A phenylalanine on a helix was the landmark of this site, with three heavy-chain side chains gathered around it in the starting design. The light chain faced a pair of target tyrosines and several glutamates. The target was the protein UXT homolog from Syrphini, and the binder was an antibody Fv.

Target sequence: MMDKVSKENIESYINDTLKEEIKRLDQYIQAYNEEIMEFVQLKNSIEALQKKGGEKLKTQMNIGGRCFMKAEVQNTDKIIIDVGKSCFVEFTMVEAIKFLNFKITVLTKECQVIRDESIKQRSNVKLTMVLS

Starting design: VH: DVQLQESGPSLVKPSQTLSLTCSVTGDSITDEINSWIRKFPGNRLEYMGYVLDEEAFAYNPSLKSRISITRDTSKNQYYLDLNSVTTEDTATYYCANTIRLYWGQGTLVTVSA VL: DIVLTQSPATLSVTPGNSVSLSCRASQSVGFRLHWYQQKSHESPRLLIKYVYVLQSGIPSRFSGSGSGTDFTLSINSVETEDFGMYFCQQTVSPPYTFGGGTKLEIK

Here is the predicted structure of the unmutated complex.
Amino acid sequence: MMDKVSKENIESYINDTLKEEIKRLDQYIQAYNEEIMEFVQLKNSIEALQKKGGEKLKTQMNIGGRCFMKAEVQNTDKIIIDVGKSCFVEFTMVEAIKFLNFKITVLTKECQVIRDESIKQRSNVKLTMVLS
Amino acid sequence: DVQLQESGPSLVKPSQTLSLTCSVTGDSITDEINSWIRKFPGNRLEYMGYVLDEEAFAYNPSLKSRISITRDTSKNQYYLDLNSVTTEDTATYYCANTIRLYWGQGTLVTVSA
Amino acid sequence: DIVLTQSPATLSVTPGNSVSLSCRASQSVGFRLHWYQQKSHESPRLLIKYVYVLQSGIPSRFSGSGSGTDFTLSINSVETEDFGMYFCQQTVSPPYTFGGGTKLEIK
């Protein structure tokens, strides 16, 4: 059995390193889930627009800083999507859905990499506690 | 275990097309960011591009007119074609997965007359 | 393209001393910043992914910190096996660019 000093070293490692890493991983997972949800909701909205076929669209346009402008679009053949903080791209509805499927697929796989790392760290905490 | 293995010629003449194959074992290339990366003699790394599927790929703008990255899921392989090479394309070429961040061993390709 | 600027280009250190390597991004890369070590004639070895996550088999003397545009790889008590090239990579948006590298060498 380990002495008191070795036990205190193990507890410090658990608290200061392993648990902090788990917190960061959980925050990353949450950020991924929020981003995925946003793209899924956008995809659903675009699919609904496809079913309406050429009707006028009334919407609110986000112009930044919690500011919105009411807008009416007379032709919904193309839409503009923020593909990154500084890059906006014009798409047809078909192109937009393909792009969103790509983003959802990649983000889901990246999130799974982070989930797998979280499982490893949680297992390391449990194993470290057992050995102490 | 996942392994990525580059294969292709080690010597290519100027103006020809450099063609490399990445063979992947231990995991599928489907729904992955299948990348090519090269290291120049001065230890500079350049990200060349990736293929996810036939409609989802991206190339470094510095190479866009010369590069093509394709895949064959039935062979679990993906490919690099770099057209019109010059001696400045001499580098060690790596295939890599950019979601999971693992790399092949690399293959040196020399472009000379 | 997101530009990653690593500094210093070369860092000379006596084994046993601690060092910090800088990577600065031209725009925010969030947490999608990774560190590699590359020794002569070898493939890059992943040290740290997602700013902080130390890879299996990498000594605990390596650590990462930072956020947004400013990132640091720290090596506590450098050992002779640590000499070589160090690269950062962003995976926020393609092309998934690398920094120019820092050479860590014996003083």

Numbering runs sequentially along each chain rather than following an antibody scheme. All structures and outcomes were computed, by predicting each complex and scoring its interface, and none was measured.

## Round 1: E55D and T91S

The starting design received heavy-chain E55D and light-chain T91S. E55 had formed a salt bridge with target K98, while T91 had no steady partner. The variant was a far poorer predicted binder. It could not be placed reliably on the target, so no contacts explained the loss.

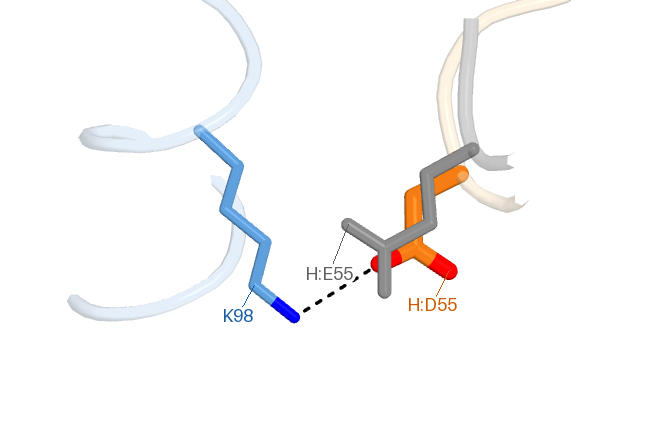
Heavy-chain E55D is shown with the old side chain in gray, the new one in orange and target K98 in blue. Here and below, any dashes link polar atoms that lie close in one sampled model; the discussion ignores those that don't recur across predictions.

## Round 2: I33L and V51F

Heavy-chain I33, which rested on target V106, became leucine, and light-chain V51, which grazed target Y28, became phenylalanine. This pair came out far behind in the prediction, with no trustworthy binding geometry. Altered branching or added bulk may have spoiled the fit.

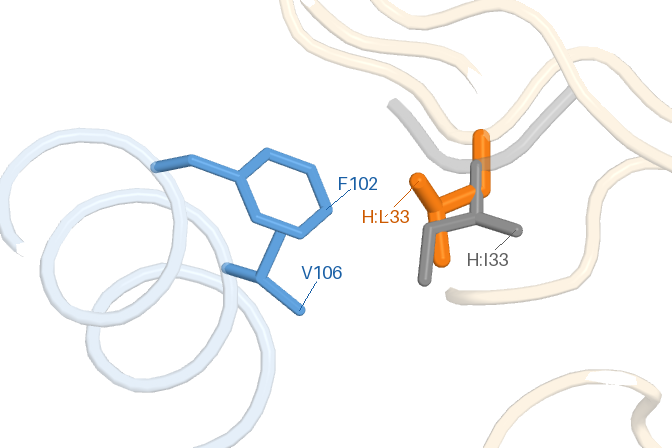
Heavy-chain I33L is shown beside target F102 and V106.

## Round 3: I33L and I99Q

Heavy-chain I33L, at the contact with target V106, was combined with heavy-chain I99Q, where isoleucine had lain against target K109 and E110. The result was far inferior by the score, and its placement was uncertain. Charged side chains have nonpolar stems, which isoleucine may have fitted better.

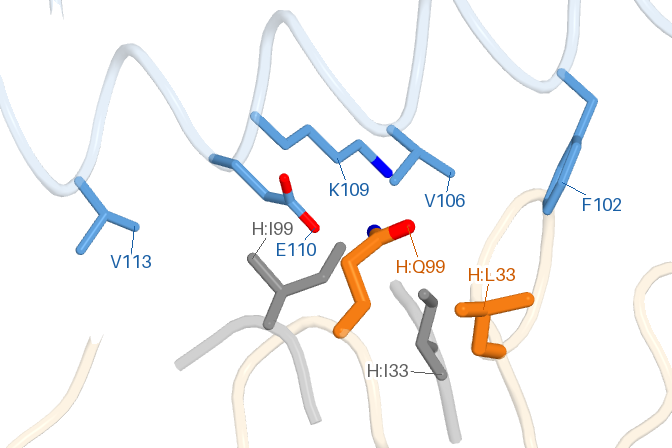
Heavy-chain I99Q and I33L appear with target F102, V106, K109 and E110.

## Round 4: I33V and R100F

Heavy-chain I33V shortened the side chain on target V106, and heavy-chain R100F removed a positive charge near target K109. Together they were predicted to impair binding severely. No dependable complex emerged. Any relief of repulsion was perhaps outweighed by poorer packing.

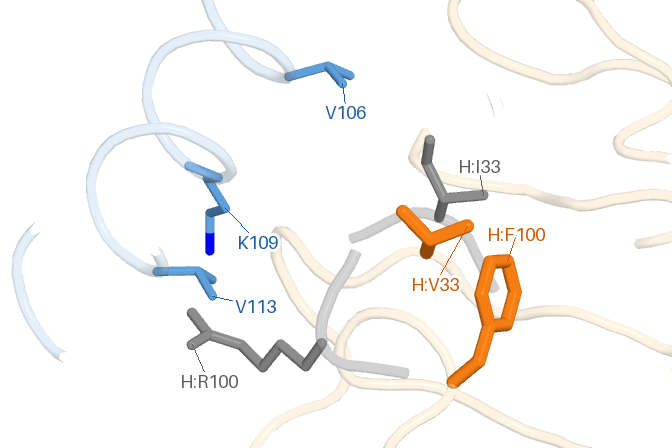
Heavy-chain I33V and R100F are laid onto the earlier design's pose, near target V106, K109 and V113.

## Round 5: I99L and F31Y

Heavy-chain I99L changed the contact with target K109 and E110, while light-chain F31Y added a hydroxyl to the ring against target Y28 and Y32. The prediction put this variant far behind and could not settle its position. Even conservative replacements can disturb a fit, though either could have been responsible here.

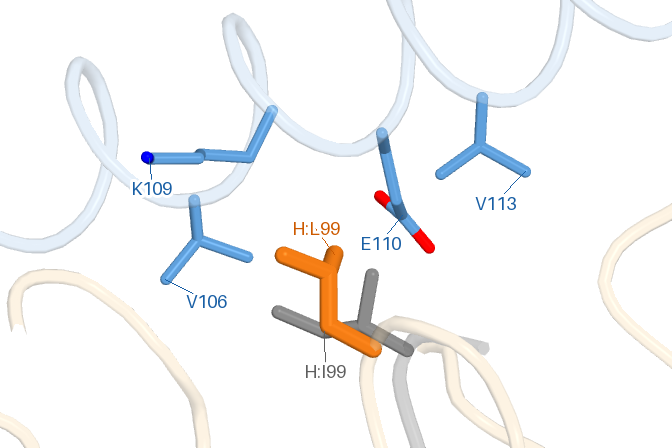
Heavy-chain I99L is drawn among target V106, K109, E110 and V113.

## Round 6: E32D and F31Y

Light-chain F31Y, beside target Y28 and Y32, was next paired with heavy-chain E32D, at a salt bridge to target K109. This design was inferior by the score. The tyrosine kept both aromatic neighbors, but the aspartate hardly reached K109, and heavy-chain D31 also lost that lysine. The shorter acid probably could not span the gap.

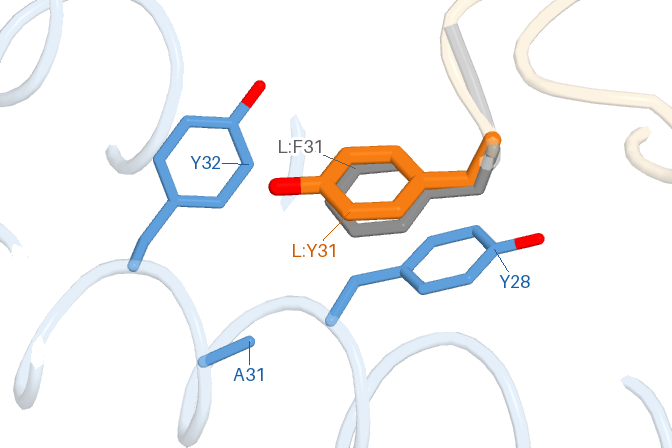
Light-chain F31Y is shown with target Y28, A31 and Y32.

## Round 7: D31P and F31Y

Heavy-chain D31, lying against target T105 and K109, became proline, alongside light-chain F31Y at the target tyrosine pair. A poorer predicted binder resulted. Proline retained only T105, and although the new tyrosine kept both neighbors, light-chain R32 lost its hydrogen bond to target Y32. These losses may explain the decline, but F31Y was never tested alone.

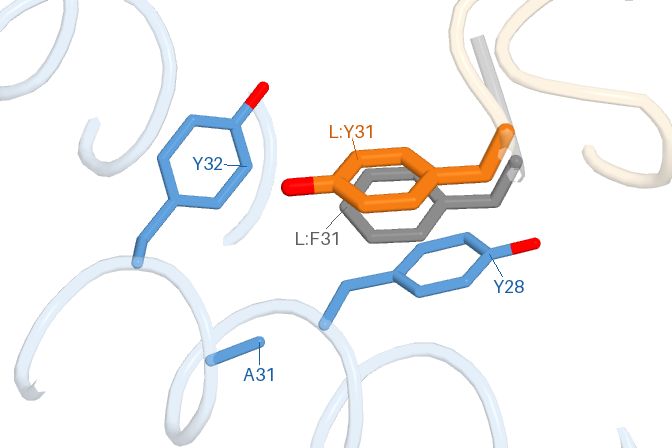
Target Y28, A31 and Y32 are drawn around light-chain F31Y.

## Round 8: L52V and V53N

The replacements were heavy-chain L52V, where leucine touched target F102, and light-chain V53N, where valine touched target E117. They were predicted to impair binding greatly. Both new residues kept the same partners, so the contacts did not account for the drop.

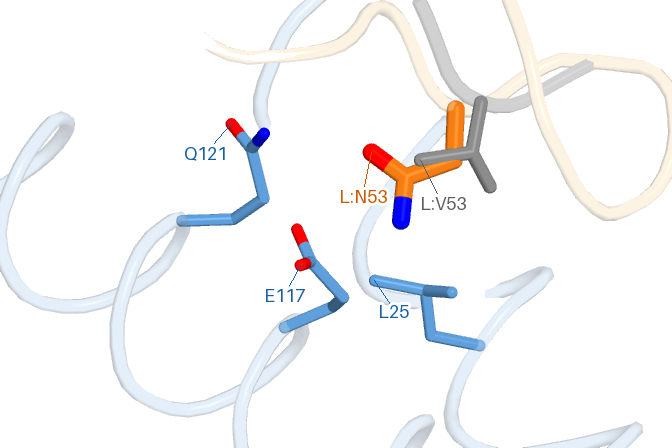
Light-chain V53N appears beside target L25, E117 and Q121.

## Round 9: Q27N and F31N

Two light-chain residues became asparagine: Q27, which had no lasting target contact, and F31, which leaned on target Y28 and Y32. Predicted binding was essentially unchanged, and the starting design remained the current lead. Light-chain N31 held only Y28, heavy-chain D31 lost target K109, and heavy-chain I33 gained target F102. A ring at light-chain position 31 therefore seemed dispensable.

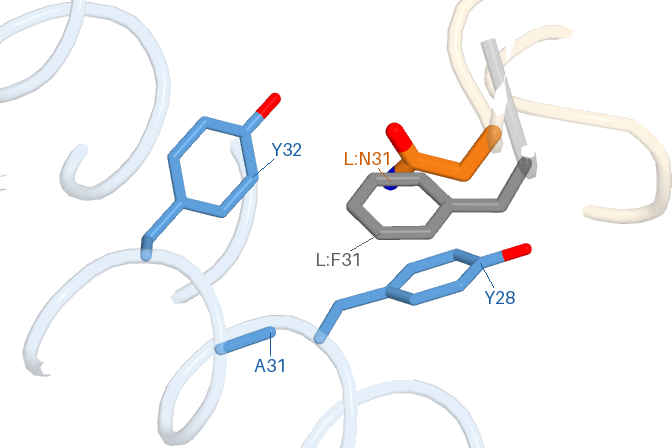
Light-chain F31N is shown near target Y28, A31 and Y32.

## Round 10: R32S and Y50R

The light chain received R32S and Y50R. R32 had hydrogen-bonded to target Y32 and formed salt bridges with target E35 and E110, while Y50 had touched target I114 and made a backbone hydrogen bond with target Y28. The variant was far inferior by the score. R50 kept those contacts and added a salt bridge to target E117, but S32 merely brushed Y32, and light-chain V53 lost E117. The new bridge apparently could not replace the original arginine's network.

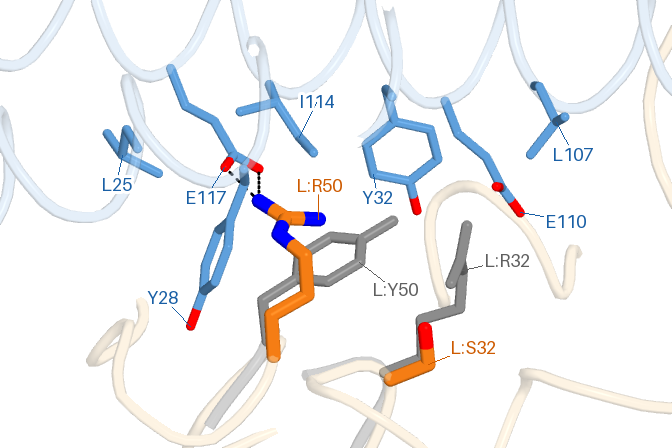
Light-chain Y50R and R32S appear with target Y28, Y32, E110, I114 and E117.

## Round 11: L52D and V53I

Heavy-chain L52, on target F102, became aspartate, and light-chain V53, on target E117, became isoleucine. The design came out behind in the prediction. Both contacts persisted and isoleucine also reached target L25, but heavy-chain E55 lost its bridge to target K98, and heavy-chain D31 left target T105. A charge beside the phenyl ring may have unsettled these heavy-chain loops.

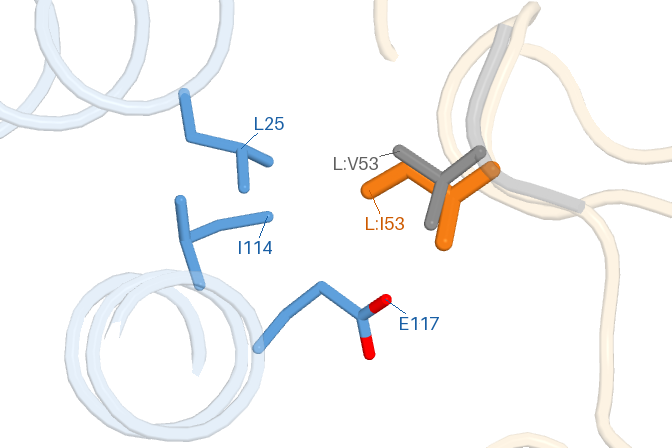
Light-chain V53I is drawn with target L25, I114 and E117.

## Round 12: A56G and Y52H

Heavy-chain A56G removed a methyl group from a residue touching target F102, and light-chain Y52H exchanged the ring lying against target R24 and Y28. The pair was predicted to improve binding, and both replacements entered the current lead. Histidine kept those neighbors and hydrogen-bonded to target E21 and Y28, while glycine scarcely met F102. Light-chain F31 gained target A31, and light-chain Y50 lost its backbone bond with Y28. The new hydrogen bonds plausibly helped, although glycine may also have contributed.

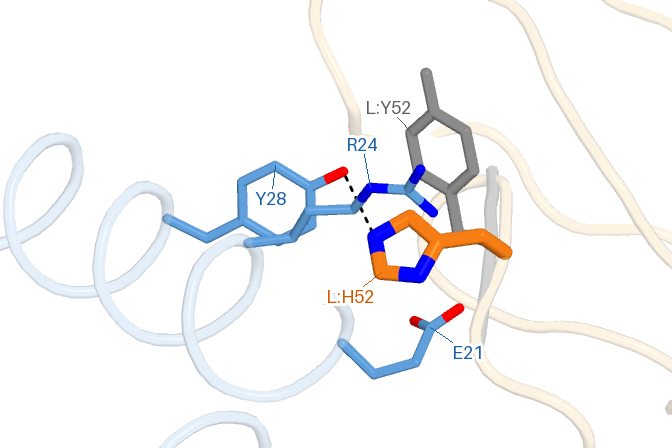
Light-chain Y52H is shown with target E21, R24 and Y28.

## Round 13: R32L and V51Y

In the new lead, light-chain R32 bonded to target Y32 and E35, and light-chain V51 skimmed target Y28. Replacing them with leucine and tyrosine, respectively, gave a far poorer predicted binder with no reliable placement. Losing the arginine's polar bonds was a likely cause, as in round 10, though crowding by tyrosine was also possible.

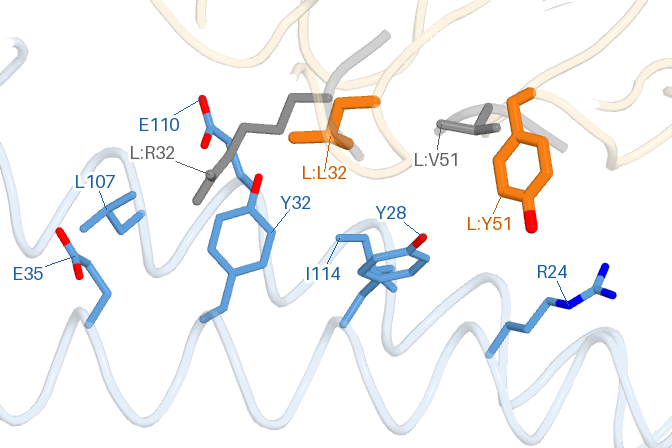
Light-chain R32L and V51Y appear among target Y28, Y32, E35 and E110.

## Round 14: L52Y and E55D

Heavy-chain L52Y changed the contact with target F102, and heavy-chain E55D shortened the acid bridging to target K98. This variant was superior by the score and became the current lead. Tyrosine covered target F102 and V106, while aspartate kept the bridge and nestled against K98. Light-chain Y50 gained a hydrogen bond to target Y32, though heavy-chain D31 lost its packing against target K109. A broad ring probably suited the nonpolar patch better than leucine, valine or aspartate. E55D had also appeared in round 1, a reminder that a pair's outcome cannot be assigned to either member.

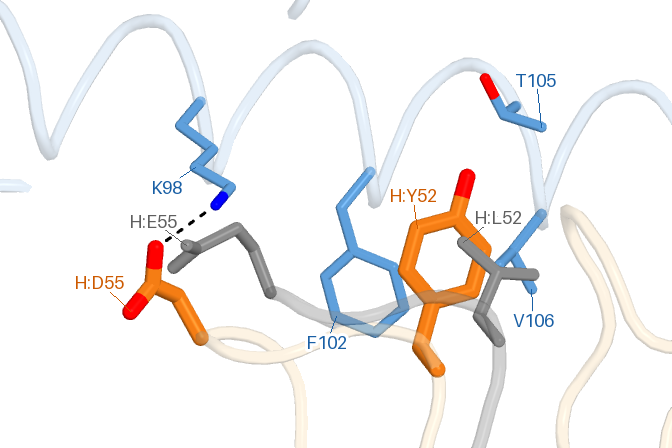
Heavy-chain L52Y and E55D are drawn with target K98, F102, T105 and V106.

## Round 15: I99F and H52L

Heavy-chain I99, against target V106, K109 and E110, became phenylalanine. Light-chain H52, hydrogen-bonded to target E21 and Y28, became leucine. The combination fell far behind the current lead in the prediction. Leucine touched only target R24, and although phenylalanine kept its partners, heavy-chain E32 lost its bridge to K109 and heavy-chain Y52 left V106. Both the missing hydrogen bonds and the extra bulk may have mattered.

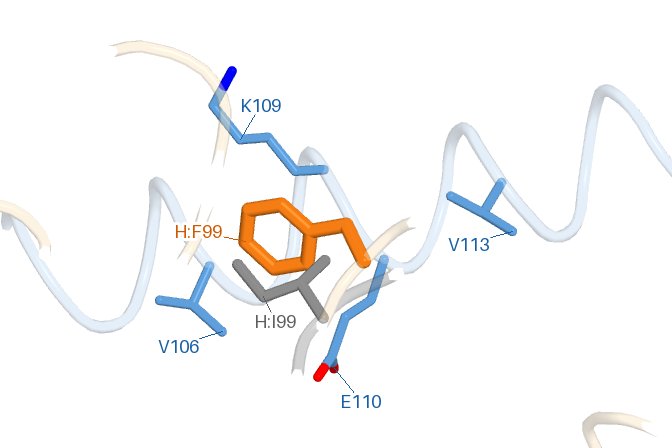
Heavy-chain I99F is shown beside target V106, K109, E110 and V113.

## What this target wants

The best design came from round 14 and carried heavy-chain L52Y, E55D and A56G with light-chain Y52H. It was a far better predicted binder than the start, with an interface modelled at moderate confidence.

Final design: VH: DVQLQESGPSLVKPSQTLSLTCSVTGDSITDEINSWIRKFPGNRLEYMGYVYDEDGFAYNPSLKSRISITRDTSKNQYYLDLNSVTTEDTATYYCANTIRLYWGQGTLVTVSA VL: DIVLTQSPATLSVTPGNSVSLSCRASQSVGFRLHWYQQKSHESPRLLIKYVHVLQSGIPSRFSGSGSGTDFTLSINSVETEDFGMYFCQQTVSPPYTFGGGTKLEIK

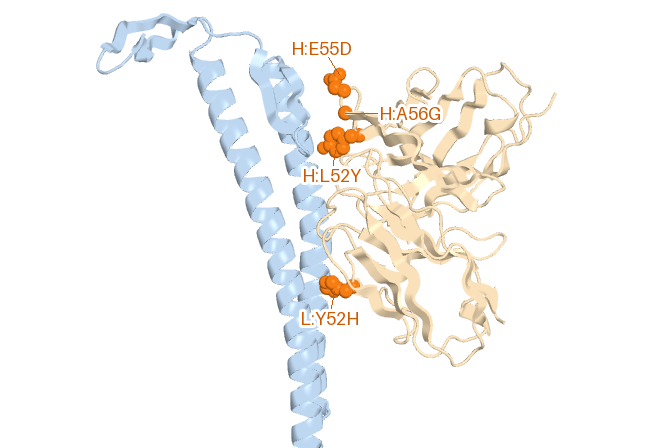
The final complex shows the target in pale blue and the binder in pale orange, with side chains that differ from the start as orange spheres.

On the heavy chain, the predictions favored tyrosine at 52 and isoleucines at 33 and 99, covering target F102, V106 and the stems of K109 and E110. Acids flanked this patch, with glutamate at 32 reaching target K109 and an acid at 55 meeting target K98.

On the light chain, they favored side chains that both pack and form polar bonds: arginine at 32 for target Y32 and E35, tyrosine at 50 by the target tyrosines, and histidine at 52 for target E21 and Y28.

The predictions discouraged reshaping either heavy-chain isoleucine, shortening heavy-chain E32, placing valine or aspartate at heavy-chain 52, or stripping the polar bonds from light-chain 32 and 52. Because every replacement was tested with a partner, each of these preferences remains an inference.